Q: What surface of the target, a cytochrome c from Pseudomonadota, does this 94-residue minibinder cover?

The target sequence: MQRWRRVLVLIAGMSALSAASVHGAPPEDGKAVFERRQDTMKRMGRPLYLGIGRVVKGKAPYGPDTVTAAESVASLASTLDRALFPPGSNVAESKIKPEIFAASEHVDQLIAAVKTAAGKLVPVVRTGDRAAITAAYTAVADACNACHTEFRKEE

The starting binder: MAKSALELAEDYKYMSPGERDKFKRKIREIMRKLKKGEKVPGFEGLSGPLLAVAKKLSEEEQDEFLEDFLDEILAVDAKSPEQLEAIIRKLLNR

Structure prediction before any mutation:
């Protein structure tokens, strides 16, 4: 709730003079939250599909980059939070169904499932066990699909 | 459907694995229609390239081709119908 825009007011003068004019986290408007949500989802695709998915499909070799990709998926998933889905972020460009905004606890459970599956992916990928990696990748896919199927608009 | 090529480039970036599978099935259905001589609204700019895929590849090969297509869209961050067509041509000529 303390999301104040710390746009400079020359009030405190001294700190504003020497520091960047934005020190506190400003309140995010809905479009900014929408863009951050989209950026997170966009960034997921490369490590998930190109980094791990192609290895699972036998189209790329397992190697250190596979582990790096798993860590990226887990890191991106760790930033998911119901706070990424405030009602004001459902701008015209948004692909999210409005039902998501009234389903707080359910959304928390779906997000937790993604975080859990993505977190478990990392140690499994480190083993190099192709069958286990495929199973862990599928678990991430299932968790992603559960939220997308329920709350993402169809084209 | 005139927005399909642009929407494809935009929507791809946010698809879950299940949405990718659903999309591949949709494109295979479009390719079947094109082989029958049907026009598919919204895919006019890709009809030639997709028909070439449908004529050259079996349905099993099409599924693998389409997975590679989606992967390539992501790899090059495709943003336009022209980029989509270029990817299809690249993959057919490998």
């Amino acid at each position: 709730m303390q999301r104040w825009r710390r746009v400079l007011v020359l009030i405190a003068g001294m700190s504003a003079l020497s520091a960047a004019s934005v020190h506190g986290a400003p309140p995010e408007d809905g479009k900014a939250v929408f863009e951050r949500r989209q950026d997170t989802m966009k960034r997921m695709g490369r490590p998930l599909y190109l980094g791990i998915g192609r290895v699972v499909k036998g189209k790329a070799p397992y190697g250190p980059d596979t582990v790096t990709a798993a860590e990226s998926v887990a890191s991106l998933a760790s930033t998911l939070d119901r706070a990424l889905f405030p009602p004001g972020s459902n701008v015209a460009e948004s692909k999210i169904k409005p039902e998501i905004f009234a389903a707080s606890e359910h959304v928390d459970q779906l997000i937790a499932a993604v975080k859990t599956a993505a977190g478990k992916l990392v140690p499994v990928v480190r083993t190099g066990d192709r069958a286990a990696i495929t199973a862990a990748y599928t678990a991430v896919a299932d968790a992603c699909n559960a939220c997308h199927t329920e709350f993402r608009k169809e084209e | 459907m005139a927005k399909s090529a642009l929407e494809l480039a935009e929507d791809y970036k946010y698809m879950s694995p299940g949405e990718r599978d659903k999309f591949k099935r949709k494109i295979r259905e479009i390719m079947r229609k094109l082989k029958k001589g049907e026009k598919v609204p919204g895919f006019e700019g890709l009809s030639g390239p997709l028909l070439a895929v449908a004529k050259k590849l079996s349905e099993e090969e099409q599924d693998e081709f389409l997975e590679d297509f989606l992967d390539e869209i992501l790899a090059v961050d495709a943003k336009s119908p022209e980029q989509l067509e270029a990817i299809i041509r690249k993959l057919l000529n490998r």

A: It covers two mostly helical stretches. One carries the target's Tyr49 and Leu50 among the basic Lys42, Arg46, Arg54, Lys57 and Lys59; the other presents Asn145, His148 and Arg152. All structures and binding effects here are computed, not measured.

Q: Each trial starts from the parent sequence, the best design so far. With tryptophan in place of Lys13 and serine in place of Asp71, is the binder stronger or weaker?

A: Much weaker, by prediction. Ser71 gives up aspartate's salt bridges to the target's Arg54 and Lys57, Trp13 lies against target Tyr49 instead of Lys42, and the binder shifts position. Either change could be responsible.

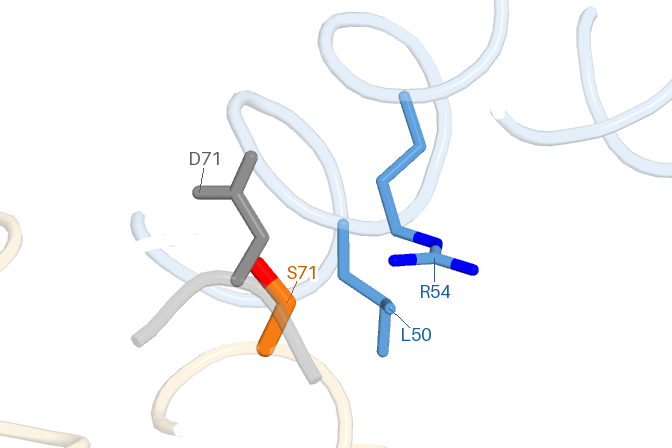
Serine (orange) in place of Asp71 (gray) near target Leu50 and Arg54 (blue), with the old binder laid onto the new pose. The close-ups each come from a single predicted structure, whose polar contacts are dashed; only those that persist from model to model count as bonds in the text.

Q: Is serine in place of Tyr14, with glutamate in place of Asp77, an upgrade or a downgrade?

A: Neither; the prediction is a sideways move, so the parent sequence stays. Tyr14 rests against the target's Gln38, Met41 and Lys42, whereas serine keeps Met41 and hydrogen-bonds to Arg152. Glu77 loses the salt bridge to target Lys42. Gains and losses may cancel.

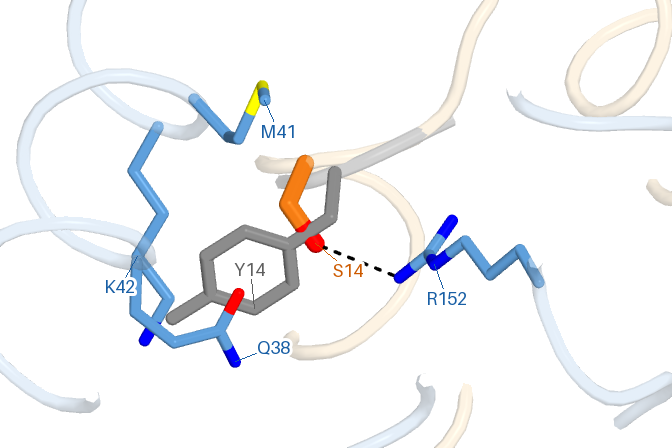
Serine in place of Tyr14, with target Gln38, Met41, Lys42 and Arg152.

Q: How does a variant with tyrosine in place of Lys13 and histidine in place of Tyr14 bind?

A: It is predicted to bind far more weakly than the parent sequence. Tyr13 moves onto the target's Tyr49, and His14 hydrogen-bonds to the target's Met41 backbone. The binder settles differently, its Met15 and Ser16 losing hydrogen bonds to target Tyr49 and Asn145. The new contacts apparently fail to compensate.

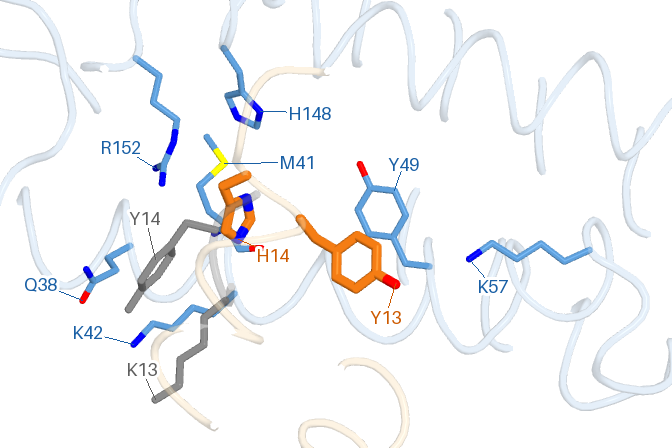
Tyrosine in place of Lys13 and histidine in place of Tyr14, with target residues including Met41, Lys42 and Tyr49.

Q: Should aspartate in place of Glu64 make binding worse?

A: No, it is expected to bind better, and this becomes the parent sequence. Glu64 touches the target's Lys59 and makes a backbone hydrogen bond to it, while Asp64 forms a salt bridge. The shorter side chain probably positions its charge better for that lysine.

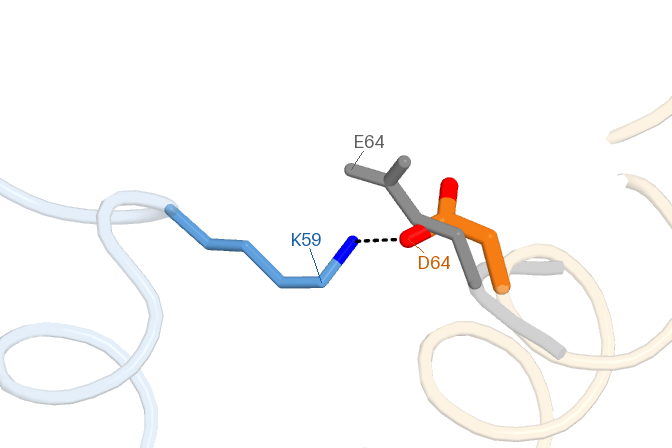
Aspartate in place of Glu64, with target Lys59.

Q: Does binding rise with leucine in place of both Phe23 and Ile27?

A: Yes, predicted binding rises, and both leucines are carried forward. Neither position, in the binder's second helix, has a lasting target contact before or after, though binder Leu74 now leans on target Arg46. The pair may adjust how the binder's helices fit together; their separate effects are unknown.

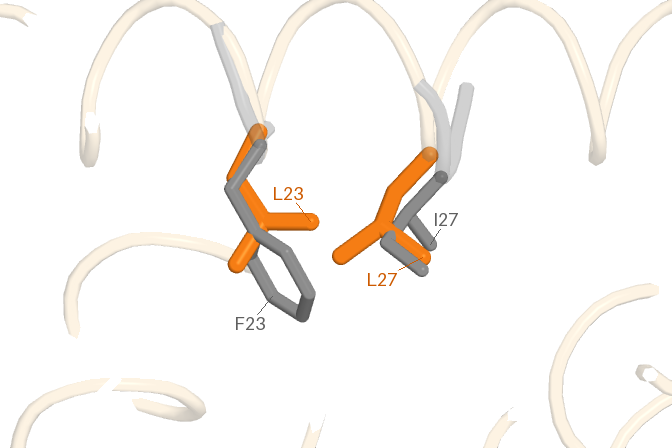
Leucines in place of Phe23 and Ile27, with no target residue close enough to draw.

Q: Would I regret ordering proline in place of the binder's Gly45?

A: No, it improves modelled binding and joins the parent sequence. Neither residue engages the target from this spot in the third helix. Elsewhere, binder Glu7 gains a salt bridge to target Lys95, and binder Asp11 no longer sits near the like-charged target Glu155. Proline restricts the backbone, so the benefit may be indirect.

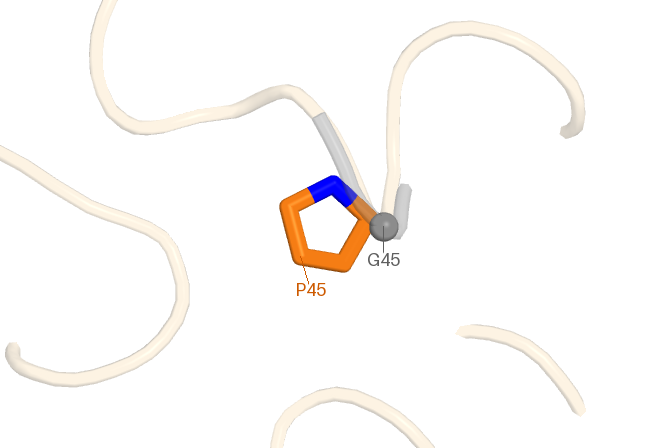
Proline in place of binder Gly45, with no target residue close enough to draw.

Q: With serine in place of Gly18 and aspartate in place of Glu19, is the binder stronger or weaker?

A: Far weaker in the prediction. Ser18 adds a hydrogen bond and packing with the target's Asn145. Asp19 keeps the polar links to target His148 and Arg152 but loses glutamate's packing against them. Crowding at 18 or shorter reach at 19 could be the cause.

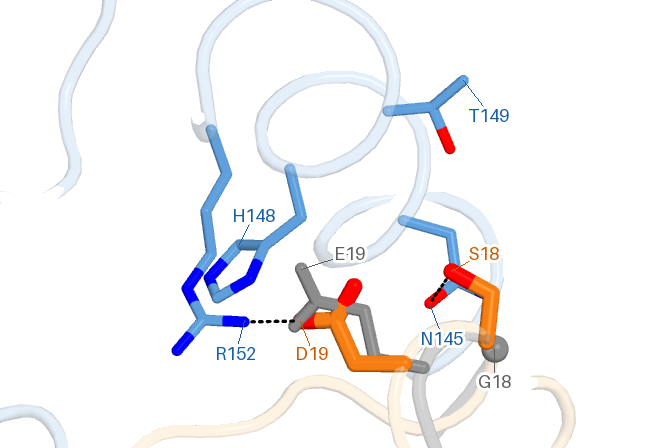
Serine in place of Gly18 and aspartate in place of Glu19, with target Asn145, His148, Thr149 and Arg152.

Q: Is glutamine in place of Arg20 an upgrade or a downgrade?

A: A predicted downgrade. Arg20 lies against the target's Tyr49, close to the similarly charged Lys57. Glutamine keeps the ring contact and removes that charge, but binder Lys24 now sits near Lys57, and binder Ser16 loses a backbone hydrogen bond to Tyr49.

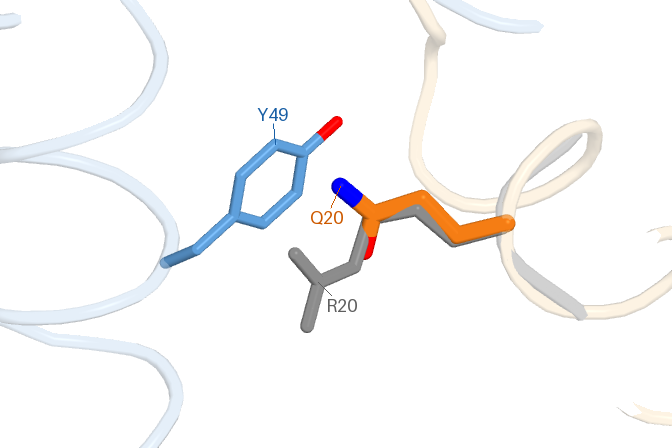
Glutamine in place of Arg20, with target Tyr49.

Q: How does phenylalanine in place of Arg20 compare with the parent sequence?

A: It binds more weakly, as modelled. Phenylalanine also meets the target's Tyr49, yet the backbone bond from binder Ser16 disappears again. Arginine's long, flat-tipped cation may suit that ring in a way that simple contact cannot replace.

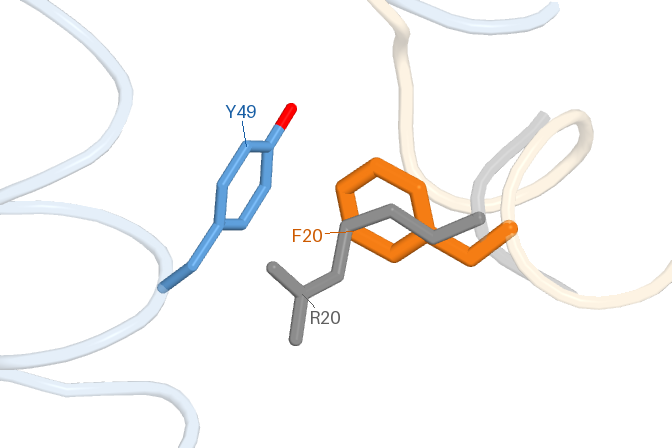
Phenylalanine in place of Arg20, with target Tyr49.

Q: Should a design with tyrosine in place of Ala75 bind worse?

A: No, it is predicted to bind about the same, and alanine stays. The backbone hydrogen bond to the target's Arg46 persists, and the ring reaches target Leu50. There seems to be room here, but little reward for filling it.

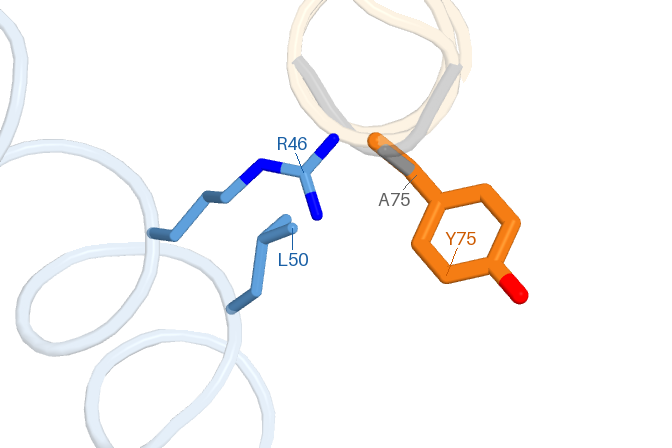
Tyrosine in place of Ala75, with target Arg46 and Leu50.

Q: Does binding rise with leucine in place of Lys13?

A: No, computed binding falls sharply. Leucine touches the target's Lys42 as lysine does. Binder Asp77 gains a salt bridge to that residue, binder Lys79 brings a like charge near it, and binder Glu7 loses target Lys95. These contacts hardly explain so large a drop, but this trial shows that replacing Lys13 can be costly on its own.

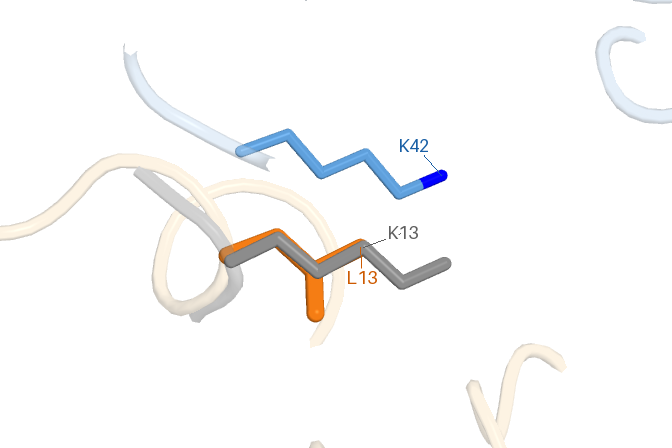
Leucine in place of Lys13, with target Lys42.

Q: Is aspartate in place of Ser16 something I'd regret ordering?

A: Probably; predicted binding gets much worse. From the loop between the binder's first two helices, Ser16 nestles against the target's Cys144, Asn145 and His148 and hydrogen-bonds to Asn145. Aspartate bonds to His148 instead and loses the packing against Cys144 and His148. A larger, charged group likely fits this close approach poorly.

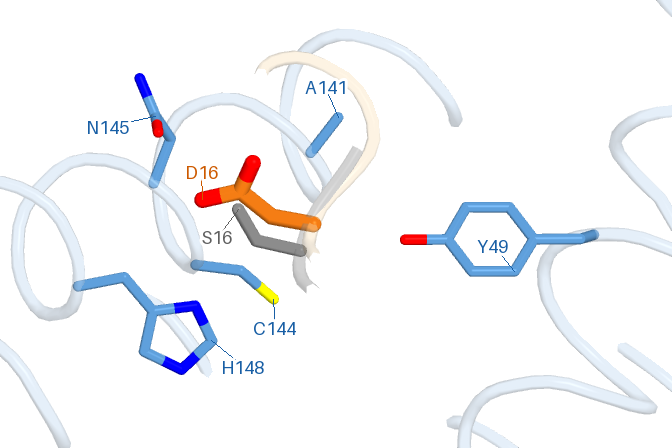
Aspartate in place of Ser16, with target Tyr49, Ala141, Cys144, Asn145 and His148.

Q: Does alanine in place of Leu74 give a stronger or weaker binder?

A: A far weaker one, by prediction. Leu74 extends from the fourth helix onto the target's Gly45, Tyr49 and Leu50, while alanine only grazes target Arg46. A methyl group is presumably too small to cover this hydrophobic patch.

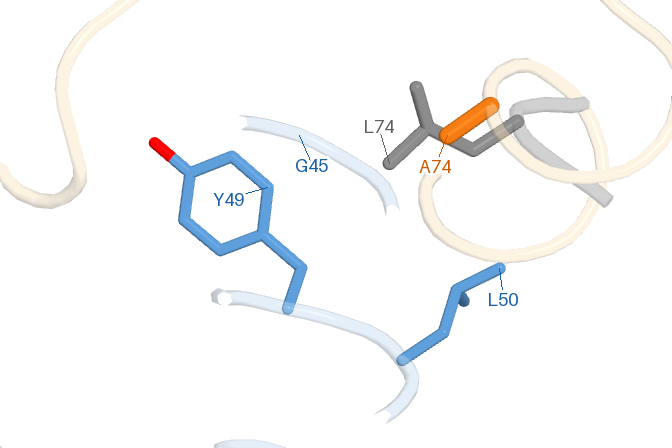
Alanine in place of Leu74, with target Gly45, Tyr49 and Leu50.

Q: Is alanine in place of Gly18, with phenylalanine in place of Met31, an upgrade or a downgrade?

A: A downgrade, as modelled. Ala18 keeps the backbone hydrogen bond to the target's Asn145 and adds packing there, while position 31 has no persistent target contact either way. As with serine, a side chain at 18 may crowd Asn145, but neither trial isolates that change.

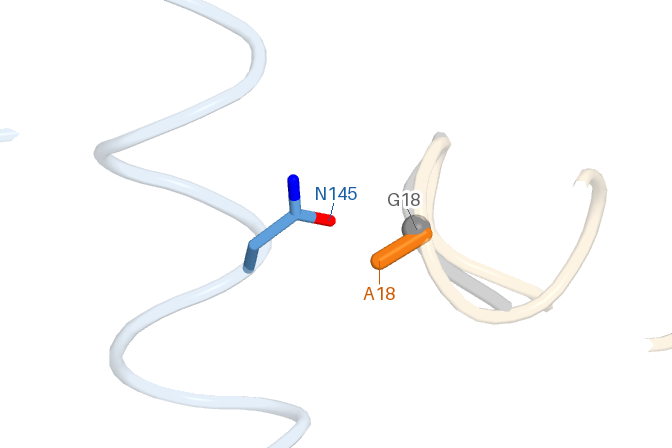
Alanine in place of Gly18, with target Asn145.

Q: How does the design bind with aspartate in place of Arg20 and asparagine in place of Ala75?

A: More weakly than the parent sequence, the prediction says. Asp20 scarcely reaches the target's Tyr49, while Asn75 adds a hydrogen bond to target Arg46 and contact with Leu50. Losing arginine is the likelier cause, given the other replacements at 20.

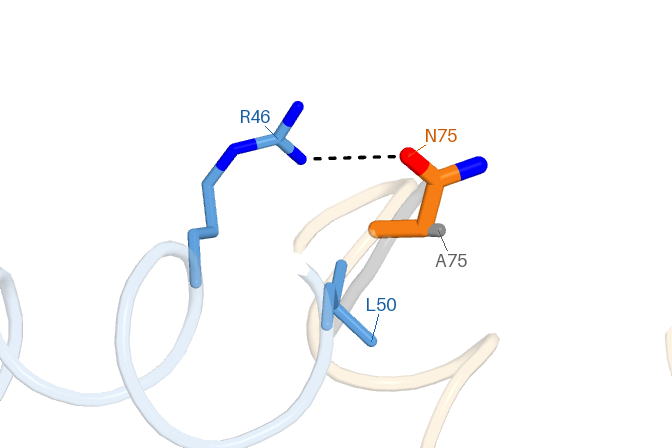
Asparagine in place of Ala75, with target Arg46 and Leu50.

Q: Should tyrosine in place of Asp64 make binding worse?

A: Yes, it is expected to be worse. Tyrosine trades the salt bridge to the target's Lys59 for packing and a backbone hydrogen bond, the same contacts as the original glutamate. That supports the charge pairing as aspartate's advantage.

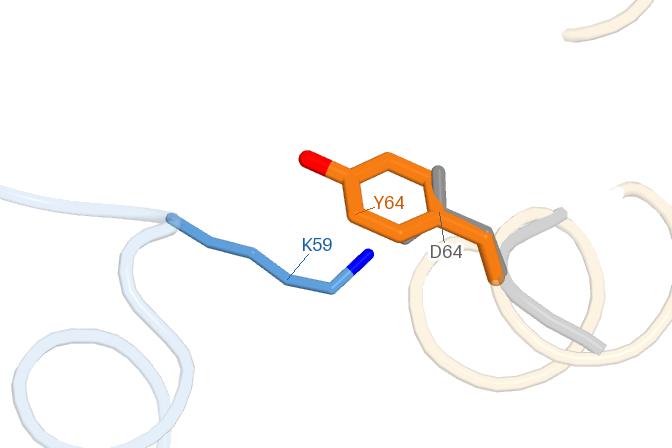
Tyrosine in place of Asp64, with target Lys59.

Q: Does binding rise with glutamine in place of Glu67?

A: No, predicted binding stays flat, and the change is not kept. Glutamine still lies against the target's Lys57 and Lys59 but loses the salt bridge to Lys57, which therefore seems dispensable.

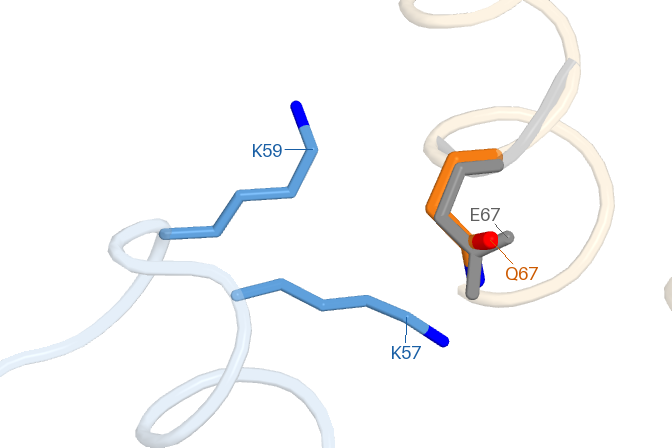
Glutamine in place of Glu67, with target Lys57 and Lys59.

Q: Which design comes out best overall?

A: The one carrying Leu23, Leu27, Pro45 and Asp64. It is predicted to bind far better than the start, with a confidently modelled interface.

Its sequence: MAKSALELAEDYKYMSPGERDKLKRKLREIMRKLKKGEKVPGFEPLSGPLLAVAKKLSEEEQDDFLEDFLDEILAVDAKSPEQLEAIIRKLLNR

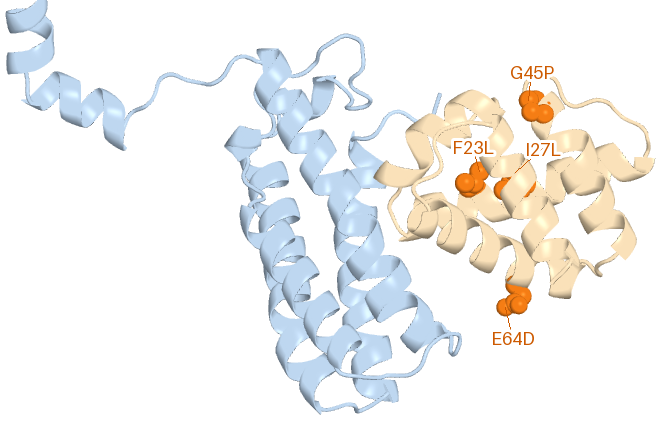
The final complex, with the target pale blue, the binder pale orange and side chains that differ from the start as orange spheres.

Q: What does this target want from a binder?

A: The predictions favor a sizeable hydrophobic side chain at binder position 74, covering the target's Gly45, Tyr49 and Leu50, with arginine at 20 against Tyr49 and lysine retained at 13. Facing the target's Asn145, His148 and Arg152, they favor a small, neutral serine at 16 and, on evidence from paired changes only, Gly18 and Glu19.

Opposite the target's Arg54 and Lys59, they favor well-placed acids. Binder Asp64 is the clearest case; Asp68 and Asp71 also form salt bridges but are never changed alone. Away from the interface, the leucine pair and Pro45 appear to help indirectly.

They argue against trimming Leu74, charging position 16, putting hydrophobic or aromatic residues at 13, or removing Arg20 merely because a like charge is nearby. Extra contact, as with tyrosine at 75, need not improve predicted binding.